Nanobody variants against a PqqD family protein from Tistrella

The target, a PqqD family protein from Tistrella: MPITPETTVTRNDDLMIAEIDGEVVLMHVDKGNYYGLDQIGSDIWERMAGPVSVADLHAALVADYEGDAEEIRADLMELLERMAEHDLVRVAA

The starting binder, a 123-residue nanobody: EVQLLESGGGEVQPGGSLRLSCAASGFSSSRVILSWYRQAPGKQREWVSTIIGDVYKFYAESVKGRFTISRDNAKNTLYLQMSSLRAEDTAVYYCAKAPIKTGPLLPIPPDYWGQGTLVTVKP

Modelled complex:
């Protein structure tokens, strides 16, 4: 399903989460693989503690980070698509 | 260079206990993911337990409350204390290691596996 500004993203329920030195490590319970997030990815993950729209997430990042708003949007969209691809998040539809 | 050697397997009665050890060599970093997996005859390998650093300990639902994972950093050894063993716990048990690496979203598959140690829970 394509991700749009109106899409709501939600963390998958079947994840184990660790935080090491401010960086998040994620694991699917039954898959045996882990995923590491850098500082920015970890911050984005923390902002998804509850369901959130892509538009709201983008606006929050633009407010808190220095950088071009379009570059922030592109990087966010790429990250969210990869998270969905690996079943780390669910998208509304 | 990295080697993982499991030991402590054997035969045990239902309800019994065993402690598995995984002696590790070739790395000294505590920044690793250490796990136990098992494979029963005719079945796919399944995840059992993971320790990350010294703090995060996770267990598969089927073993939660019966198995305890730990590590001894001075001996570079991973342990699995198994209690209240059941017939369905019969399997070859493997330890596995993965480095903690991060990126935008970086997959971290295990990079080293041990040879396994057999646990048999008698009927």

The site lay mainly on the target's strands, including M16 to I20, E23, V25, M27 and Y34 to L37. It also took in loop residues D21, D38 and L88 and helical residues V29, L79, R82, M83 and H86. The nanobody met it with its three binding loops, CDR1 to CDR3, and framework residue W47. Numbering runs sequentially along each chain.

All structures and outcomes here were computed, and none was measured by experiment. Each design was compared with the baseline, meaning the best design up to that point.

1. When the binder was edited by G103K, it was predicted to bind less strongly. In CDR3, G103 had formed a backbone-to-backbone hydrogen bond with target D38. Lysine replaced this with a salt bridge to D38, while binder R31 lost its salt bridge to target E23. Glycine allows backbone shapes that other residues resist, which may have mattered more than the new charge pair. The edit was dropped.

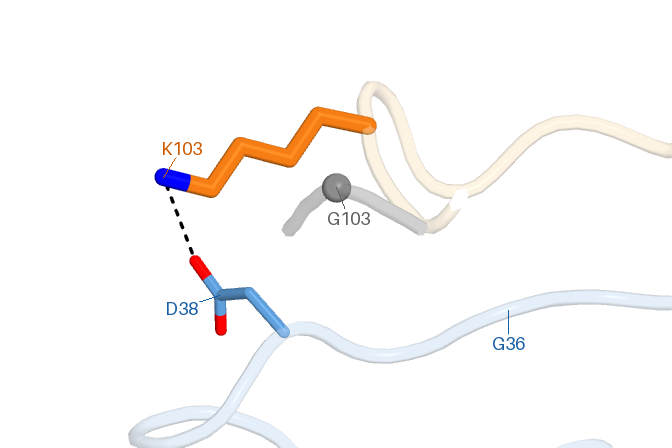
G103K near target G36 and D38, with the old side chain gray, the new one orange and target residues blue. These views use one predicted model apiece and draw its polar contacts as dashes; a bond that most other predictions lack is treated as absent in the text.

2. P110I was tried, and modelled binding rose. This CDR3 proline had made no steady contact with the target, and isoleucine only grazed target Y34, while binder S35 lost its hydrogen bond to that tyrosine. The contacts did not explain the gain. P110I entered the baseline.

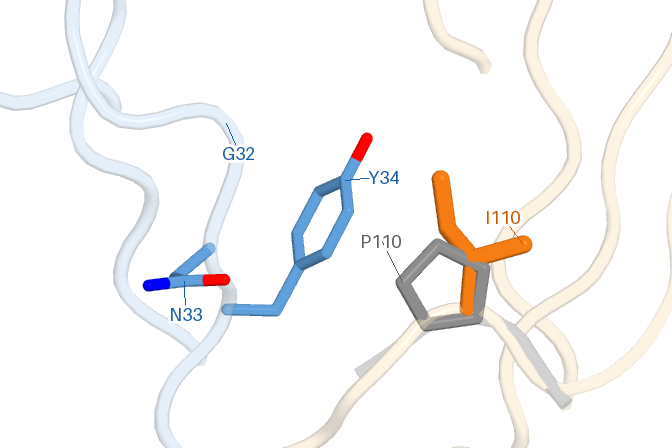
P110I beside target G32, N33 and Y34.

3. The I33W and P104V variant lost a great deal of predicted affinity. In CDR1, I33 had rested against target Y34; tryptophan also reached V25, L26 and M27. CDR3 position 104 touched the target only lightly with either residue. Binder S35 and I110 gained contacts with target Y34, but binder T50 and I52 lost packing and R31 lost its bridge to target E23. The bulky ring may have displaced its neighbours, though neither edit was isolated. Both were dropped.

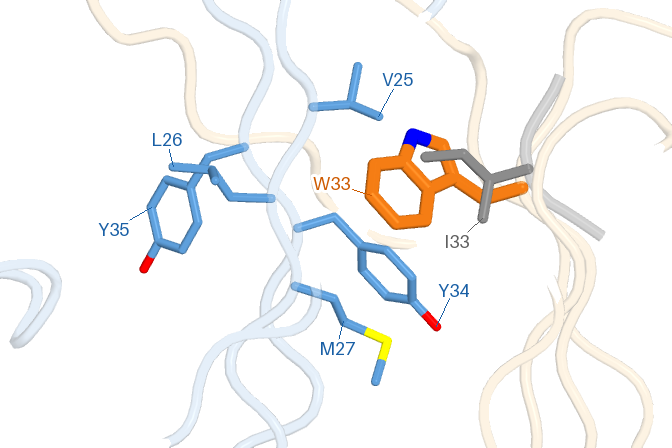
I33W among target V25, L26, M27, Y34 and Y35.

4. Once Y56K was made, the binder was expected to grip more loosely than the baseline. The CDR2 tyrosine had covered target A18, E19 and I20 and hydrogen-bonded to the E19 backbone. Lysine kept only the A18 contact, and the bridge from binder R31 to target E23 disappeared. A flexible, charged chain was probably a poor substitute for a broad ring lying along this strand. Y56 stayed.

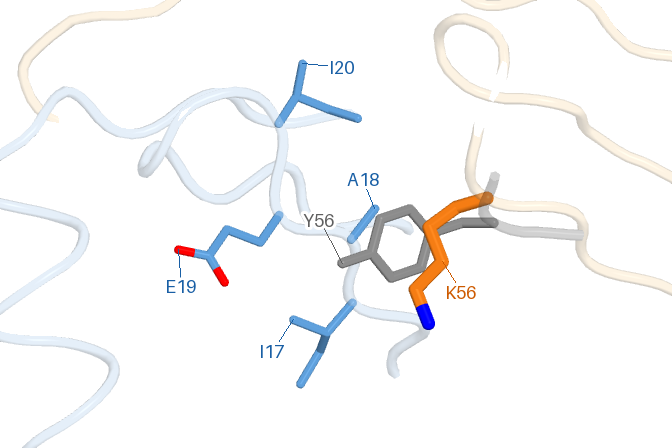
Y56K alongside target I17, A18, E19 and I20.

5. T50I with Y56S weakened computed binding. In CDR2, isoleucine gave up the hydrogen bond from T50 to target Y34, though it still touched that ring and added target M16 and M27. Serine merely brushed target A18, losing the tyrosine's packing and its bond to the target backbone. Either loss could have outweighed the added hydrophobic contact, and the baseline stood.

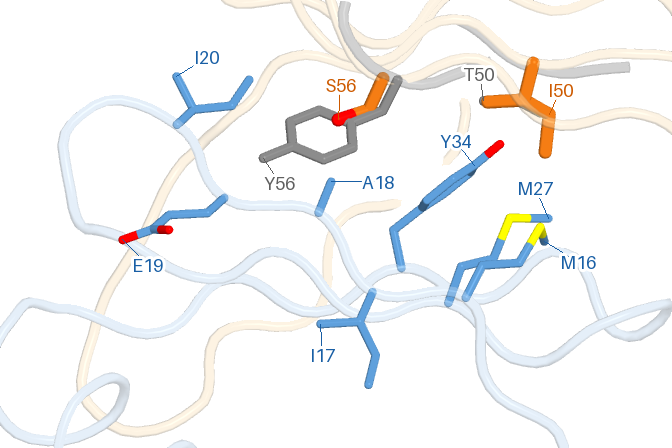
T50I and Y56S with target M16 to I20, M27 and Y34.

6. Edited by P107I, the binder was predicted to bind more strongly. The CDR3 proline had leaned on target Y35. Isoleucine kept that contact and also reached target H86, so the gain plausibly came from a hydrophobic side chain spanning strand and helix. P107I joined P110I in the baseline.

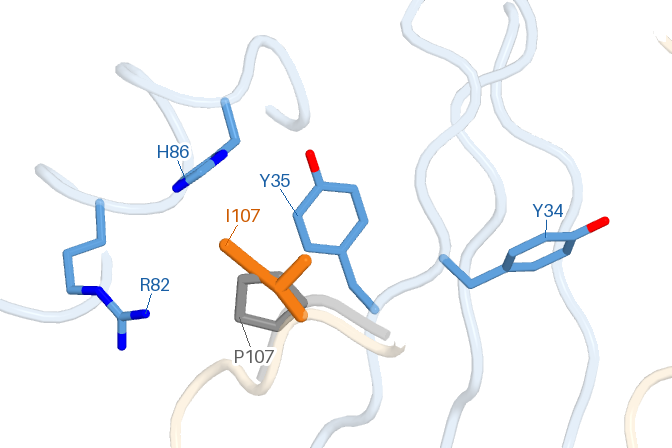
P107I near target Y34, Y35, R82 and H86.

7. T50W and Y56V were tried together, and modelled binding dropped sharply. Tryptophan lay against target V25, M27 and Y34 but lacked the threonine's hydrogen bond to Y34. Valine retained only a faint touch on target A18. Binder Y37 and I110 gained contacts with target Y34, while binder T102 lost its packing against target D38. As in design 5, more hydrophobic bulk at position 50 apparently could not make up for what the pair removed. Neither edit was kept.

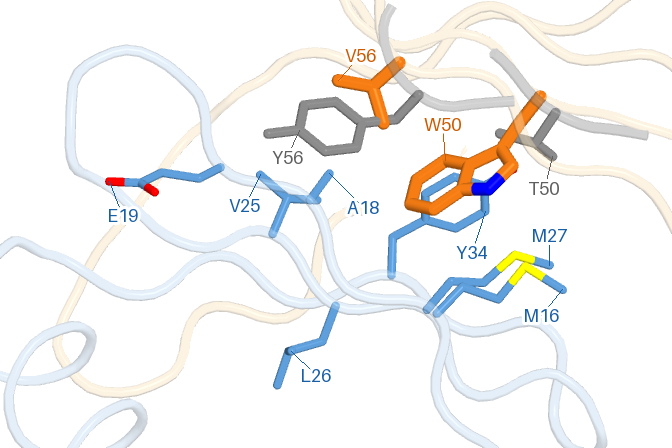
T50W and Y56V with target M16, A18, E19, V25, M27 and Y34.

8. The K101Q and G103H variant lost predicted affinity. CDR3 position 101 skimmed target G36 both before and after. G103 had made backbone hydrogen bonds with target G36 and D38 in this baseline, whereas histidine made neither and scarcely reached D38. The resemblance to design 1 suggested the missing glycine as the cause, without excluding a part for K101Q. Both edits were dropped.

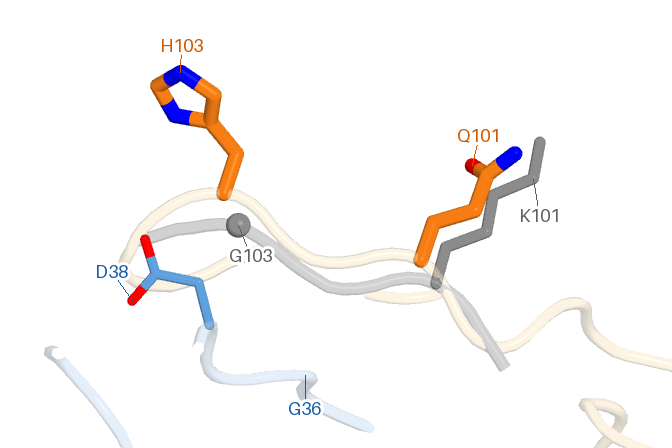
G103H and K101Q near target G36 and D38.

9. Once I108V was made, the modelled grip was far looser than the baseline's. Both residues at this CDR3 position formed a backbone hydrogen bond with target Y34 and sat against it, but the shorter valine lost target Y35. Binder A98 gained contact with Y34, while binder W47 and T102 lost packing against target V29 and D38, respectively. Removing a single carbon seemed to unsettle a close fit. I108 stayed.

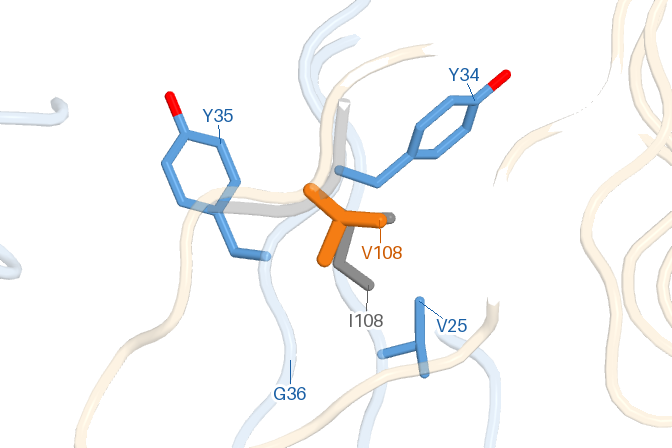
I108V among target V25, Y34, Y35 and G36.

10. Y59N had little or no effect on predicted binding. Tyrosine and asparagine at this CDR2 position each made only glancing contact with target M16, so the ring probably contributed little to the interface. The baseline kept Y59.

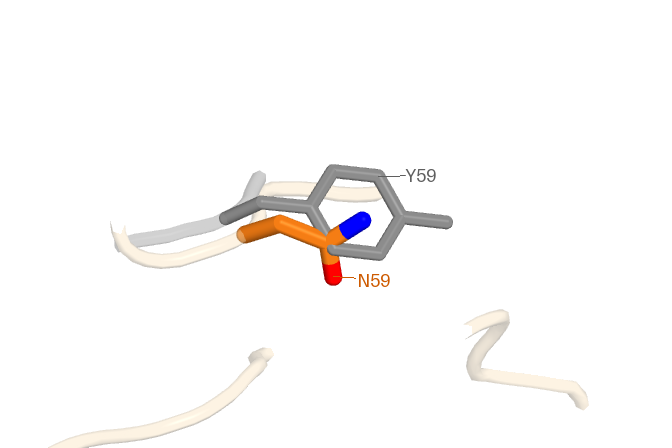
Y59N, with no target residue close enough to be drawn.

11. With the edits I33V and F58Y, the binder was expected to bind much less strongly. Valine still met target Y34. In CDR2, Y58 kept the phenylalanine's contact with target M16 and added a hydrogen bond to the target I17 backbone. Although other contacts appeared, binder T50 lost both its bond and its packing with target Y34, and binder W47 lost target M27. This rearrangement may have been the cost, but it could not be assigned to either edit. Both were dropped.

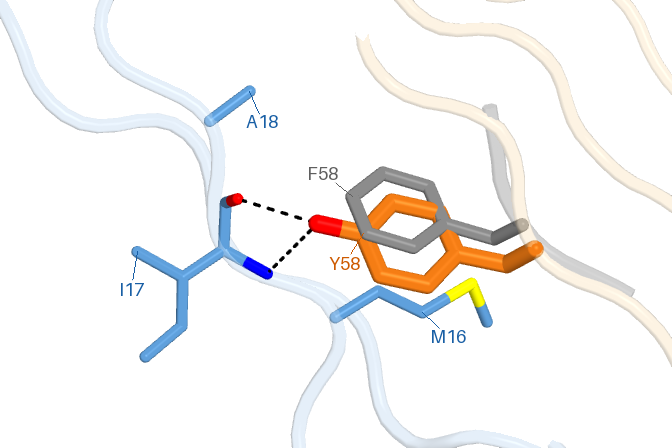
F58Y beside target M16, I17 and A18.

12. I100V was tried, and computed binding held about steady. The CDR3 isoleucine had pressed against target I20, while valine only brushed I20 and V25. The same shortening that was costly at binder position 108 was tolerated here, suggesting a less demanding contact. The baseline kept I100.

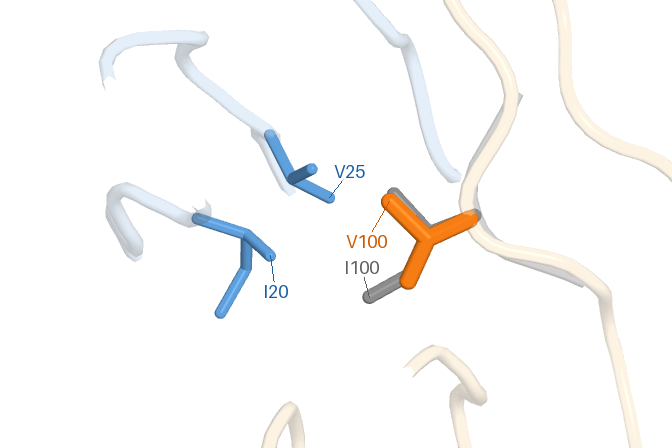
I100V near target I20 and V25.

13. The P99K and L106A variant gained predicted affinity. Both edits lay in CDR3. Position 99 had no steady target contact either way, and position 106 kept its backbone hydrogen bond with target G36. Binder I52 and I100 gained packing against target V25, while binder G103 lost its bond to G36. The loop may have settled differently, though neither edit could be credited alone. Both joined the baseline.

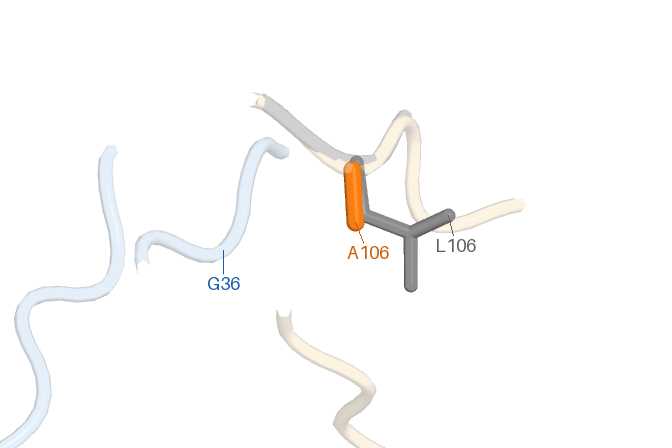
L106A beside target G36.

14. Once A106L and I107P were made, restoring the starting residues there, the predicted grip was looser than the baseline's. Position 106 again kept its backbone bond with target G36. Proline touched target Y35 but no longer H86, and binder I52 lost target V25. The result agreed with design 6 on the value of reaching H86, although leucine may also have contributed. A106 and I107 stayed.

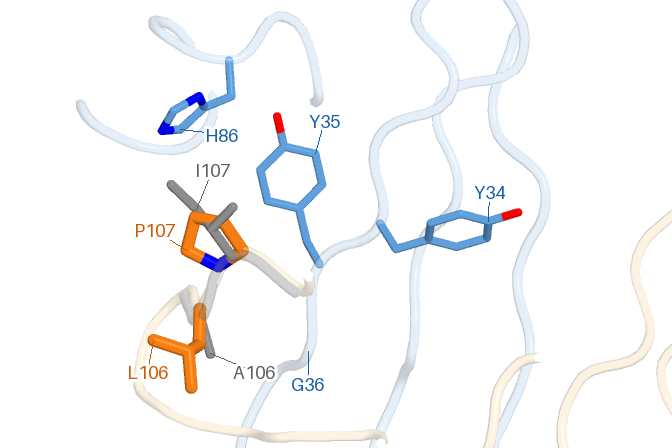
I107P and A106L with target Y34, Y35, G36 and H86.

15. G103M with L105W greatly weakened modelled binding. Methionine lost the glycine's backbone bond with target D38, which bonded instead to binder T102 and P104. In CDR3, L105 had nestled among target Y35, L37, R82, M83 and L88, its backbone hydrogen-bonded to R82. Tryptophan lost M83, L88 and that bond while reaching L79 and H86. An oversized ring and a shifted backbone were both plausible causes, and neither edit was kept.

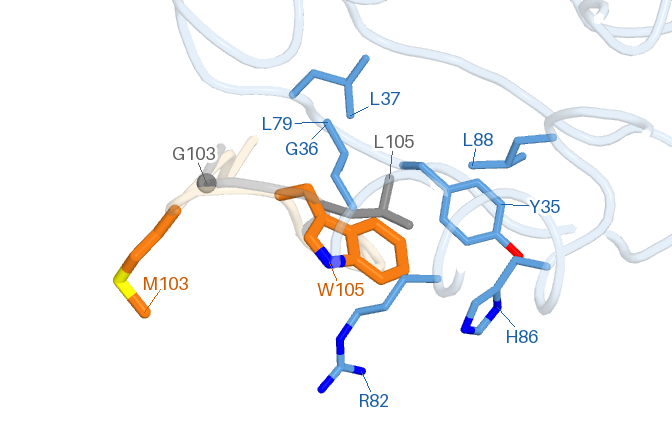
L105W and G103M with target Y35, L37, L79, R82, H86 and L88.

16. When edited by I33V and F58T, the binder was predicted to bind less strongly. Valine retained target Y34, threonine touched target M27 as well as M16, and binder T102 lost its packing against target D38. Smaller side chains may have fitted less snugly, but the contacts gave no clear explanation. I33V was shared with design 11, yet was never tested alone. The baseline stood.

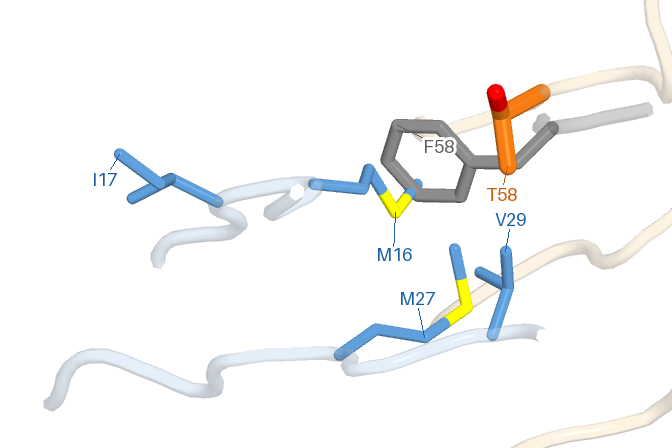
F58T near target M16, I17, M27 and V29.

17. K101Q and T102S were tried, and modelled binding stayed about level. Position 101 again only skimmed target G36. In CDR3, serine kept the threonine's hydrogen bond to target E23 and its contact with D38, but shed packing against E23, G36 and L37. This suggested that the hydroxyl mattered more than the methyl group. The baseline was unchanged.

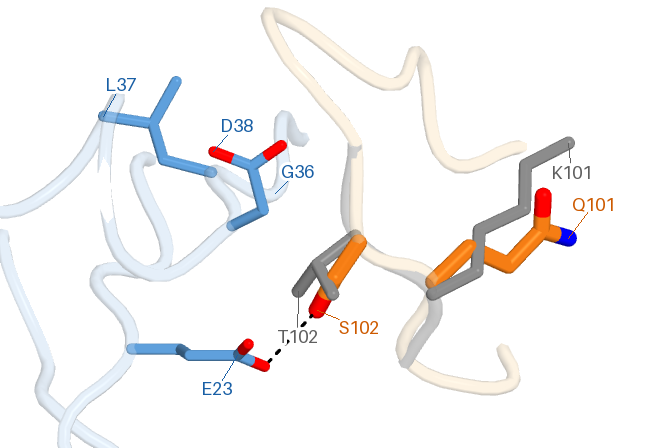
T102S and K101Q with target E23, G36, L37 and D38.

The best overall was design 13, which carried P99K, L106A, P107I and P110I and was predicted to bind far better than the start: EVQLLESGGGEVQPGGSLRLSCAASGFSSSRVILSWYRQAPGKQREWVSTIIGDVYKFYAESVKGRFTISRDNAKNTLYLQMSSLRAEDTAVYYCAKAKIKTGPLAIIPIDYWGQGTLVTVKP

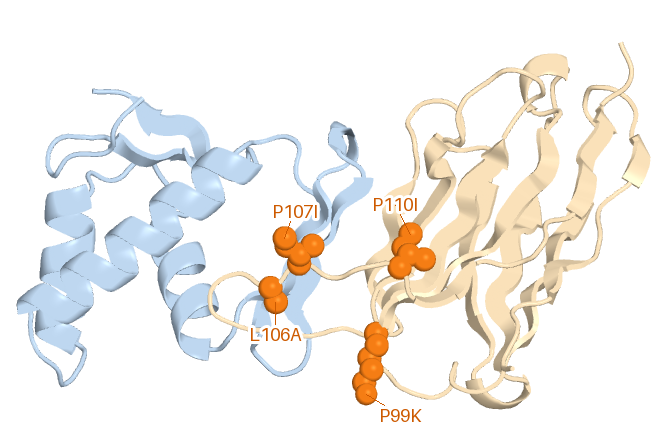
The whole final complex, with the target pale blue, the binder pale orange and side chains that differ from the start as orange spheres.

Against this target, the predictions favored a CDR3 that paired backbone to backbone, through binder positions 103, 106 and 108, with target D38, G36 and Y34. They preferred glycine at 103, while alanine sufficed at 106 alongside K99. Aliphatic side chains completed the fit: I108 against target Y34 and Y35, I107 reaching target H86, and probably L105 between strand and helix. Isoleucine also outranked proline at binder position 110, for unclear reasons.

Outside CDR3, the predictions favored binder Y56 along target A18 to I20. Paired edits gave less direct support to a small hydroxyl-bearing T50 and a hydrophobic I33 at target Y34, and to an aromatic F58 at target M16. Binder positions 59, 100, 101 and 102 tolerated the edits tried. The changes to avoid, by these predictions, were adding a side chain at 103, shortening I108, removing the Y56 ring and, less certainly, placing tryptophan at 33, 50 or 105, even where it reached more of the target.